Side-chain edits to a minibinder against a Kytococcus LppP/LprE family lipoprotein

The binder covers a surface of the Kytococcus LppP/LprE family lipoprotein made of a helix, the loop that follows it, and several strands with an adjoining loop. Exposed backbone and nonpolar side chains lie there among charged arginines. The binder has 67 residues in three helices. All structures here are computed, not measured, and each reported effect rests on a prediction model's score for the interface.

Target sequence: MRAAAVLGCSTVLAACGAQPDAAPVRASEVPWDAFPEDHGTGSDSRETRCGPTHGRQALADSLPLLRPASGDPAVQWTGAASDYSGYAPCAELSWILVADTGDEPTPHQIMLFHRGHYLGTTLYSPTEYHPQVARVDGSTIRVTYPYPQDGDPADTPSGEAVSTFTWDPAQRRVRHEGDLPPGQS

Starting binder sequence: MSSLEELYRILENNVISRSVLALAFRIIESAINEAEQFPDWYSEEKLKEIIKEAIERAIAVLKKELQ

Predicted structure:
Amino acid sequence: MRAAAVLGCSTVLAACGAQPDAAPVRASEVPWDAFPEDHGTGSDSRETRCGPTHGRQALADSLPLLRPASGDPAVQWTGAASDYSGYAPCAELSWILVADTGDEPTPHQIMLFHRGHYLGTTLYSPTEYHPQVARVDGSTIRVTYPYPQDGDPADTPSGEAVSTFTWDPAQRRVRHEGDLPPGQS
Amino acid sequence: MSSLEELYRILENNVISRSVLALAFRIIESAINEAEQFPDWYSEEKLKEIIKEAIERAIAVLKKELQ
């Protein structure tokens, strides 16, 4: 976070752009140059380098960074049922929906990316039902979080919380508006 | 012993590959960066929890690769 460490390169997960092979990357194979020193911090030239071309690679590179669903650090996400069709390496904002199984209820998380570089999740705690994500524009997504209400069958949550998430280029952060499902805070 | 003290001891007492060390610190850095990206979601208490949990995850990565 030091401004004096700016080297003219973007704050990049450079290992995420490893070009020789698009194969999945284990956590232990992340190279040292994925350890950003704020190269080019705050420069538009930093923002012109996009992350990995393919969402599978972006997921593989970033999944080790995702907080465990249970709070037990020995229990990691597998990501085996993830949907990375919302990933776009050069979009101002894009996403990957992470899940280990196709079941509901099961933990789901949404990973956010700016120009292919991982930012964090839309929720602190995972949600148990499949969120619906719609792209509003290149910088904004709308997320609908289903959640159960009293009397709901287990497979038929009737509640909805709707949020938007927008990349704010002036502040260089994601802006959240709207509602979150219960238990977030 | 606190998670930070445990991390320090692991780093002092072991030879660790550059790639494993990089991942461990990326986990901590990513947690801090996320808190800065989404300040409306996190109280000061939640921020401390996020950092503590990230340190614990970094320790797990180091321990797994040291075995």

At the start, binder helix 2 runs from target L65, against which R26 and S30 rest, past a salt bridge between binder E34 and target R67, to target R173 and V174. The next binder loop lays F38 on target L112, G120 and V174, and W41 near target H176. Helix 3 meets target Y124 and anchors R57 on the backbone of target L65. Every edit is to the binder and is made on the incumbent, the best design so far, initially the starting sequence.

1. L23A/S30G/Y42G is far inferior by the score. In the incumbent, L23 in helix 2 only grazes target P64 and L65, S30 rests on L65, and loop residue Y42 lies against target Y124. The model cannot place the variant with confidence. All three side chains shrink and the two glycines add flexibility, so lost packing and a looser fold are both plausible causes.

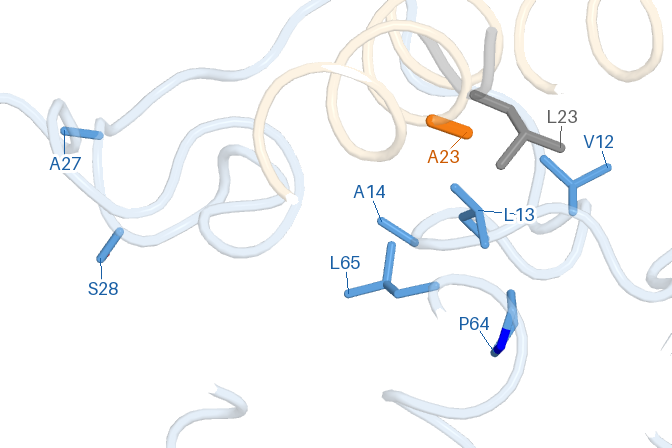
L23A near target P64 and L65, with the old side chain in gray, the new one in orange and target residues in blue. Dashes in these pictures mark polar contacts in a single prediction; the text follows the consensus of the predictions, so the two can differ.

2. With R26I/W41A/K46Y, the design is far inferior. Before the edits, R26 in helix 2 leans on target L65 and K46 in helix 3 on target Y124. Loop residue W41 covers target T122, F165 and H176 and hydrogen bonds to the histidine, a reach that alanine cannot match. No reliable pose emerges, however, and the loss cannot be assigned to one edit.

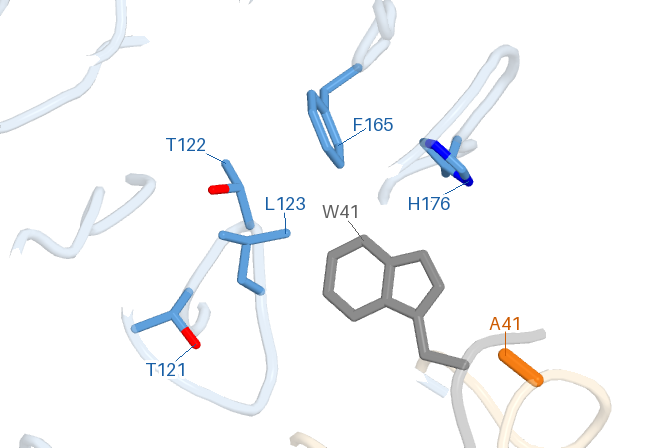
W41A laid onto the earlier pose, beside target T122, F165 and H176.

3. F25W leaves the score about level, and the incumbent stays. F25 in helix 2 has no stable target contact, whereas the larger indole reaches target W32 and F35. The pose shifts, bringing binder L21 onto F35 too, but binder F38 leaves target V174 and binder W41 leaves target T122. New aromatic packing in one place appears to be offset by losses in another.

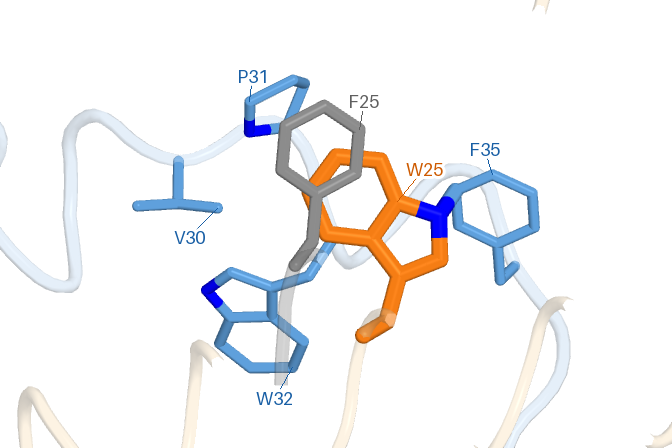
F25W with target W32 and F35.

4. L23Y/I50K/R57P is inferior to the incumbent. L23 lies at the fringe of the interface, while in helix 3 I50 touches target Y124, and R57 bonds to the backbone of target L65 and lies across R67, P68 and P73. The variant's placement is uncertain. Proline cannot donate arginine's hydrogen bonds and tends to break a helix, which makes it a suspect, although a bulkier residue 23 or a charged residue 50 may contribute.

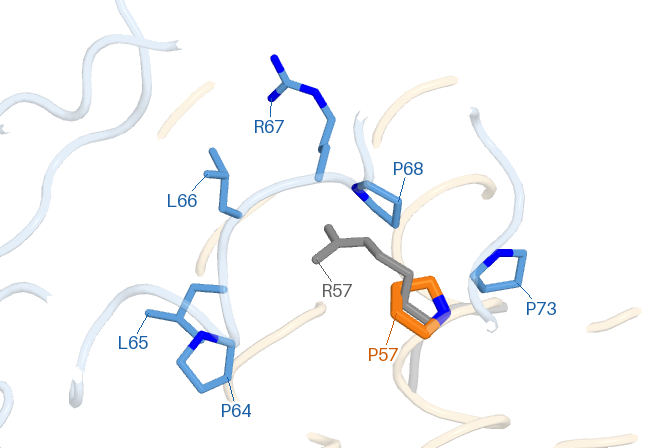
R57P laid onto the earlier pose, near target L65, R67, P68 and P73.

5. The score puts A22L/F38Y/R57E far below the incumbent. A22 in helix 2 makes no consistent target contact. F38 sits on the nonpolar patch of target L112, G120 and V174, where a tyrosine hydroxyl might lack a partner. Glutamate at 57 is a poor match for the backbone carbonyl that accepts a hydrogen bond from arginine. Without a dependable pose, these remain inferences.

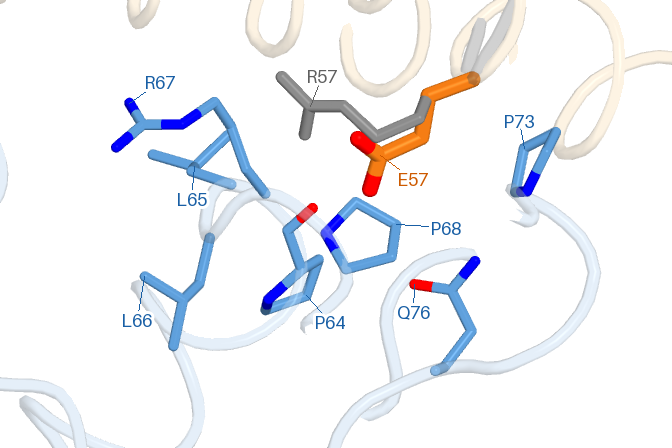
R57E laid onto the earlier pose, near target L65, R67 and P68.

6. P39T/E53P/R57G gives an inferior design. Binder P39 had rested on target R173, E53 had bonded to target Y124, and R57 had held the L65 backbone. The model finds no convincing arrangement for the variant. Besides removing two polar contacts, the edits put both proline and glycine into helix 3, probably destabilizing it.

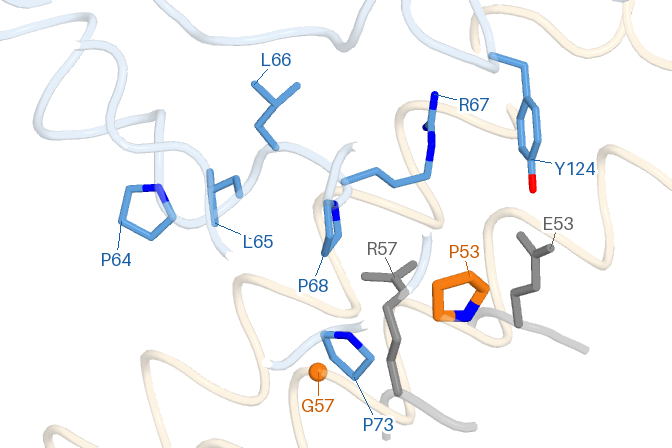
R57G and E53P with target L65, R67, P68 and Y124.

7. S30I is superior by the score and becomes the incumbent. Serine in helix 2 touched target L65, and isoleucine instead reaches target Y118 and L119, whose nonpolar surfaces suit a branched hydrocarbon. As the pose moves, binder R26 bonds to the Y118 backbone and the backbone of binder E36 bonds to target R173. Binder Q37 trades its hydrogen bond to target V174 for packing, while F38 and P39 lose contacts with target V174 and R173. The gain belongs to this edit, though it may come partly through the repositioning.

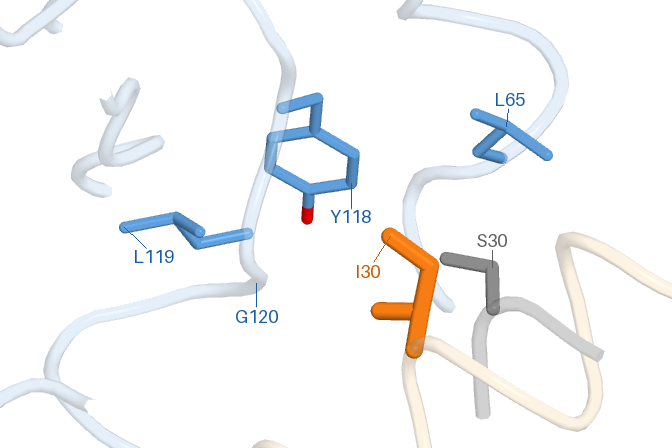
S30I with target L65, Y118 and L119.

8. V15P/I16F proves far inferior. Both positions lie in the loop between helices 1 and 2, and neither holds a target contact before or after. The binder shifts: A22 reaches target F35, W41 moves from target H176 and L180 to Y124, and K46 leaves Y124. The effect seems indirect, perhaps through a change in loop shape.

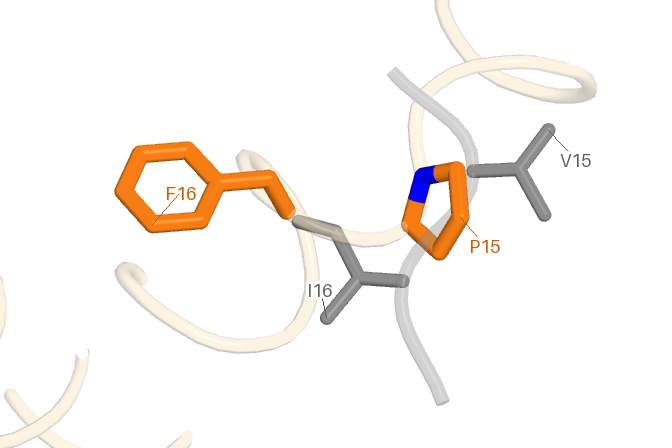
I16F and V15P, with the old binder laid onto the new pose and no target residue close enough to draw.

9. For I16F/I50T the score is superior, and both edits are carried forward. Residue 16, previously free of the target, now forms a backbone-to-backbone hydrogen bond with target V25. In helix 3, T50 retains isoleucine's packing on target Y124 and adds a hydrogen bond through its hydroxyl.

The shifted pose also engages a new stretch: binder L11 meets target A27, the backbone of binder E12 bonds to target R26, and binder V15 meets target P24. Binder I30 gives up target L119, and W41 gives up H176 and L180. The bond at 16 does not use the ring, so phenylalanine may act by shaping the loop, an effect that P15 could have blocked in design 8. The two edits are not tested separately.

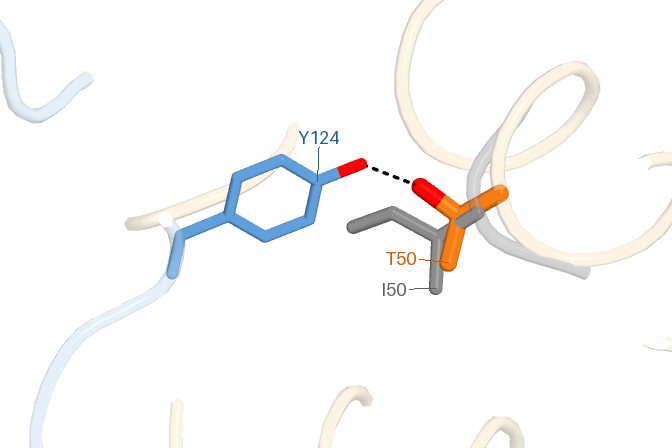
I50T beside target Y124, with the old binder laid onto the new pose.

10. F16I/K46I is far inferior by the score. I46 in helix 3 keeps lysine's contact with target Y124 and adds S185. With isoleucine back at 16, however, the bond to target V25 disappears, as do the contacts of binder L11, E12 and V15 with the neighboring target residues. T50 is still present, which suggests that this patch depends on F16, though K46I could share in the decline.

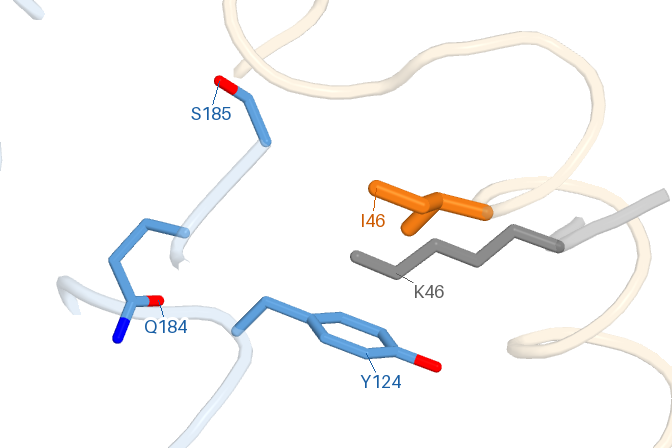
K46I with target Y124, Q184 and S185.

11. L11I/L66Q also scores as far inferior. Isoleucine in helix 1 touches target A27 just as leucine did, and binder position 66, at the end of helix 3, stays clear of the target. Binder F25 moves from target F35 to W32, and W41 from target Y124 to F165 and L180. These exchanges do not explain so large a drop, and disturbed packing within the binder is one possibility.

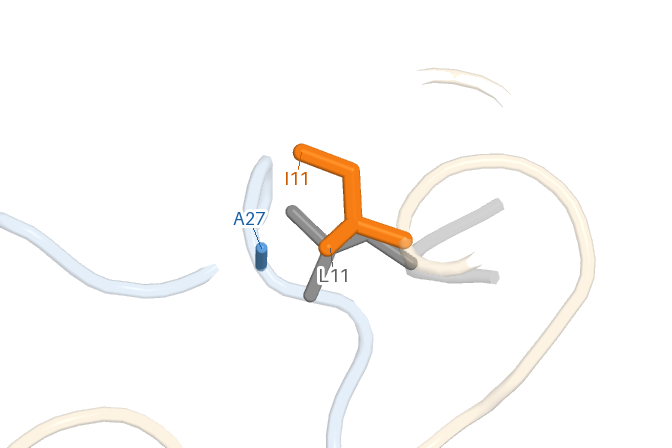
L11I beside target A27.

12. Q37V alone makes the design far inferior. Near the end of helix 2, the glutamine bonds to the backbones of target L119 and V174 and packs against R173 and V174. Valine retains only the V174 packing. The hydrogen bond to target Y124 also passes from binder T50 to E53. In this pose, a long polar side chain seems necessary to bridge the two target strands.

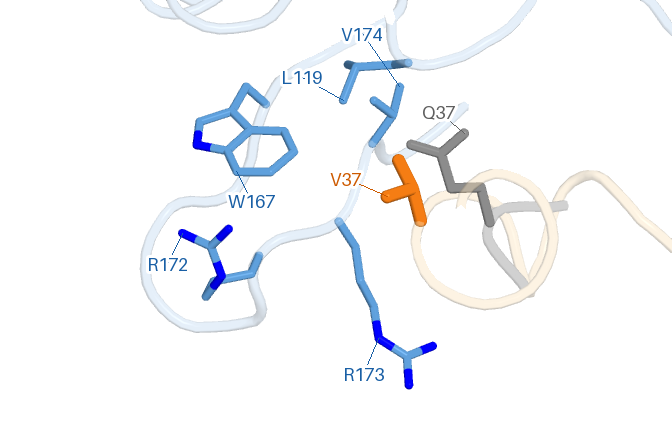
Q37V with target L119, R173 and V174.

13. Q37M/Y42L is inferior by the score. Methionine touches target L112 and V174 but cannot reproduce glutamine's two backbone bonds, and leucine in the loop loses tyrosine's contact with target Y124. Binder N33 picks up the L119 backbone and I30 regains its packing there, while W41 leaves target T122 and L123. Added nonpolar contact apparently does not cover the losses.

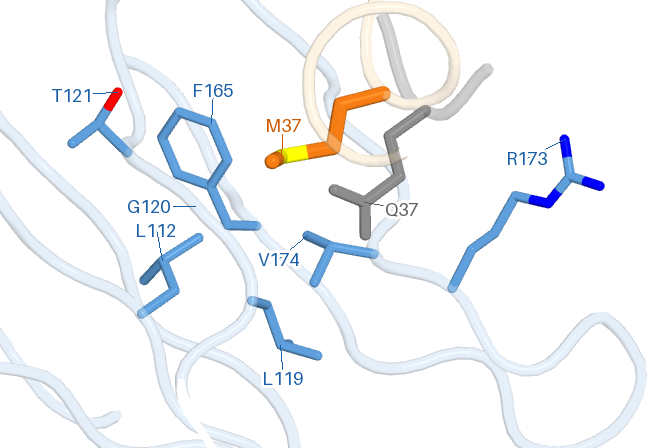
Q37M with target L112, L119 and V174.

14. The design carrying L7A/F16P/R57A is far inferior. L7 in helix 1 has no lasting target contact, F16 pairs with target V25, and R57 bonds to the backbones of target P64, L65 and L66. No trustworthy pose is predicted. Proline lacks a backbone NH, alanine cannot replace arginine's bonds, and trimming L7 may loosen the binder's core, so several causes are possible.

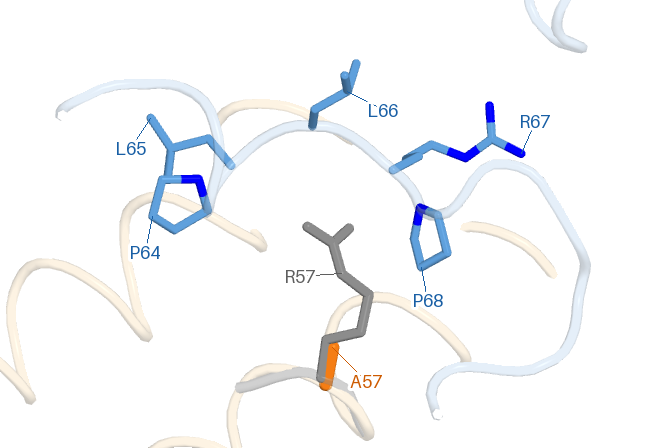
R57A laid onto the earlier pose, near target P64, L65 and L66.

15. I30S/Q37V/W41V is superior by the score and takes over as the incumbent. Residue 30 leaves target Y118 and returns to L65. V37 gives up glutamine's side-chain bonds but packs on target R173 and V174, and its own backbone bonds to that of V174. In the loop, V41 sits on target V174 and H176, where W41 had covered T122, L123 and Y124.

In the shifted pose, binder F38 trades target F165 for L112 and L119, binder R26 bonds to the backbone of target D61, and binder E34 loses its bonds to target T121. Set against design 12, this shows that the value of V37 depends on its neighbors. Smaller side chains together may let the binder settle against the strand's backbone, but no single edit can take the credit.

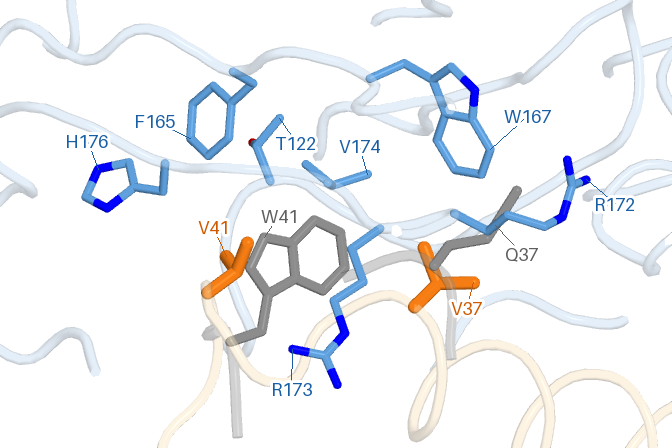
W41V and Q37V near target R173, V174 and H176, with the old binder laid onto the new pose.

16. E29L is about even with the incumbent and is not kept. The glutamate in helix 2 just brushes target E37, and leucine makes no persistent contact. Removing a like charge brings no evident benefit, probably because the position is peripheral.

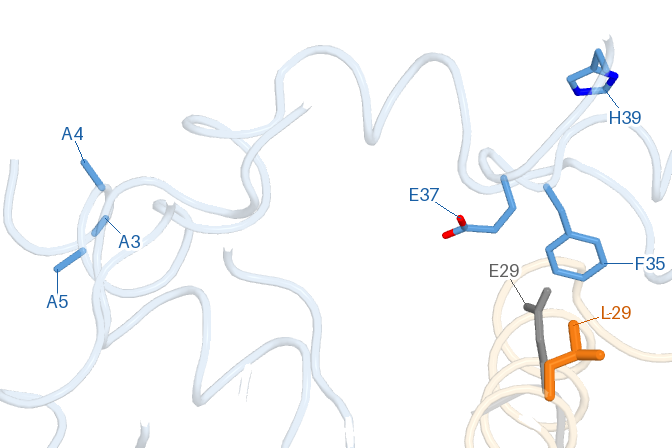
E29L near target F35, E37 and H39.

17. By the score, F16I/V37Q is far inferior. I16 again lacks the bond to target V25. Q37 bonds to the backbone of target T121 in place of valine's contacts with R173 and V174, and the binder adopts a different pose. Backbone pairings at two separate sites vanish together, which plausibly accounts for the drop.

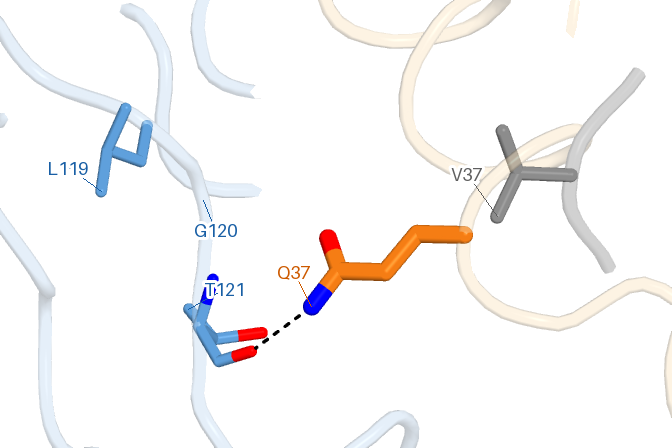
V37Q near target L119, G120 and T121, with the old binder laid onto the new pose.

The best design overall is design 15, which differs from the start by I16F/Q37V/W41V/I50T. It is far superior to the starting binder by the score, and its interface is predicted with confidence.

Final binder sequence: MSSLEELYRILENNVFSRSVLALAFRIIESAINEAEVFPDVYSEEKLKETIKEAIERAIAVLKKELQ

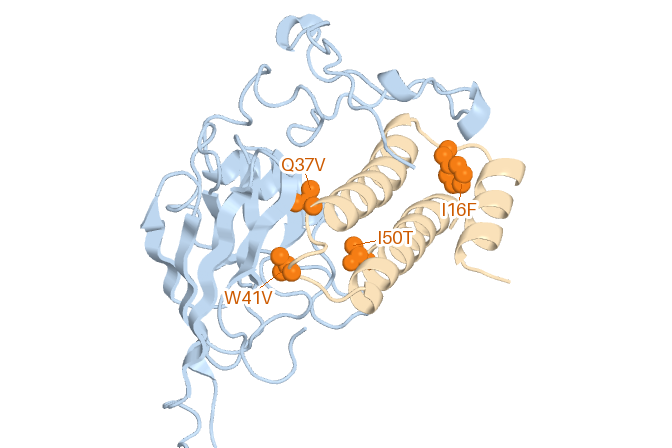
The final complex, with the target in pale blue, the binder in pale orange and side chains that differ from the start as orange spheres.

The predictions favor a binder that hydrogen bonds to exposed target backbone at several sites and packs nonpolar side chains around them. Target P24 to A27 is met by binder L11, E12, V15 and F16, with phenylalanine preferred over isoleucine at 16 when valine precedes it. Target R173 to H176 suits compact valines at binder 37 and 41, together with S30 and a salt bridge from binder D40 to target R175. With I30 and W41 present, glutamine is favored at 37 instead.

Binder F38 supplies a nonpolar ring for target L112, L119 and V174, and binder Y42 both packs on target Y124 and bonds to T121. Binder arginines at 26 and 57 donate hydrogen bonds to the backbone of target D61, P64 and L65, while binder E34 pairs with target R67. Every design replacing R57 loses a confident pose, though always alongside other edits. Tryptophan at 25 and leucine at 29 make little predicted difference where tested. The predictions discourage proline in the 15–16 loop, proline or glycine within the contacting helices, and extra packing obtained at the cost of backbone hydrogen bonds.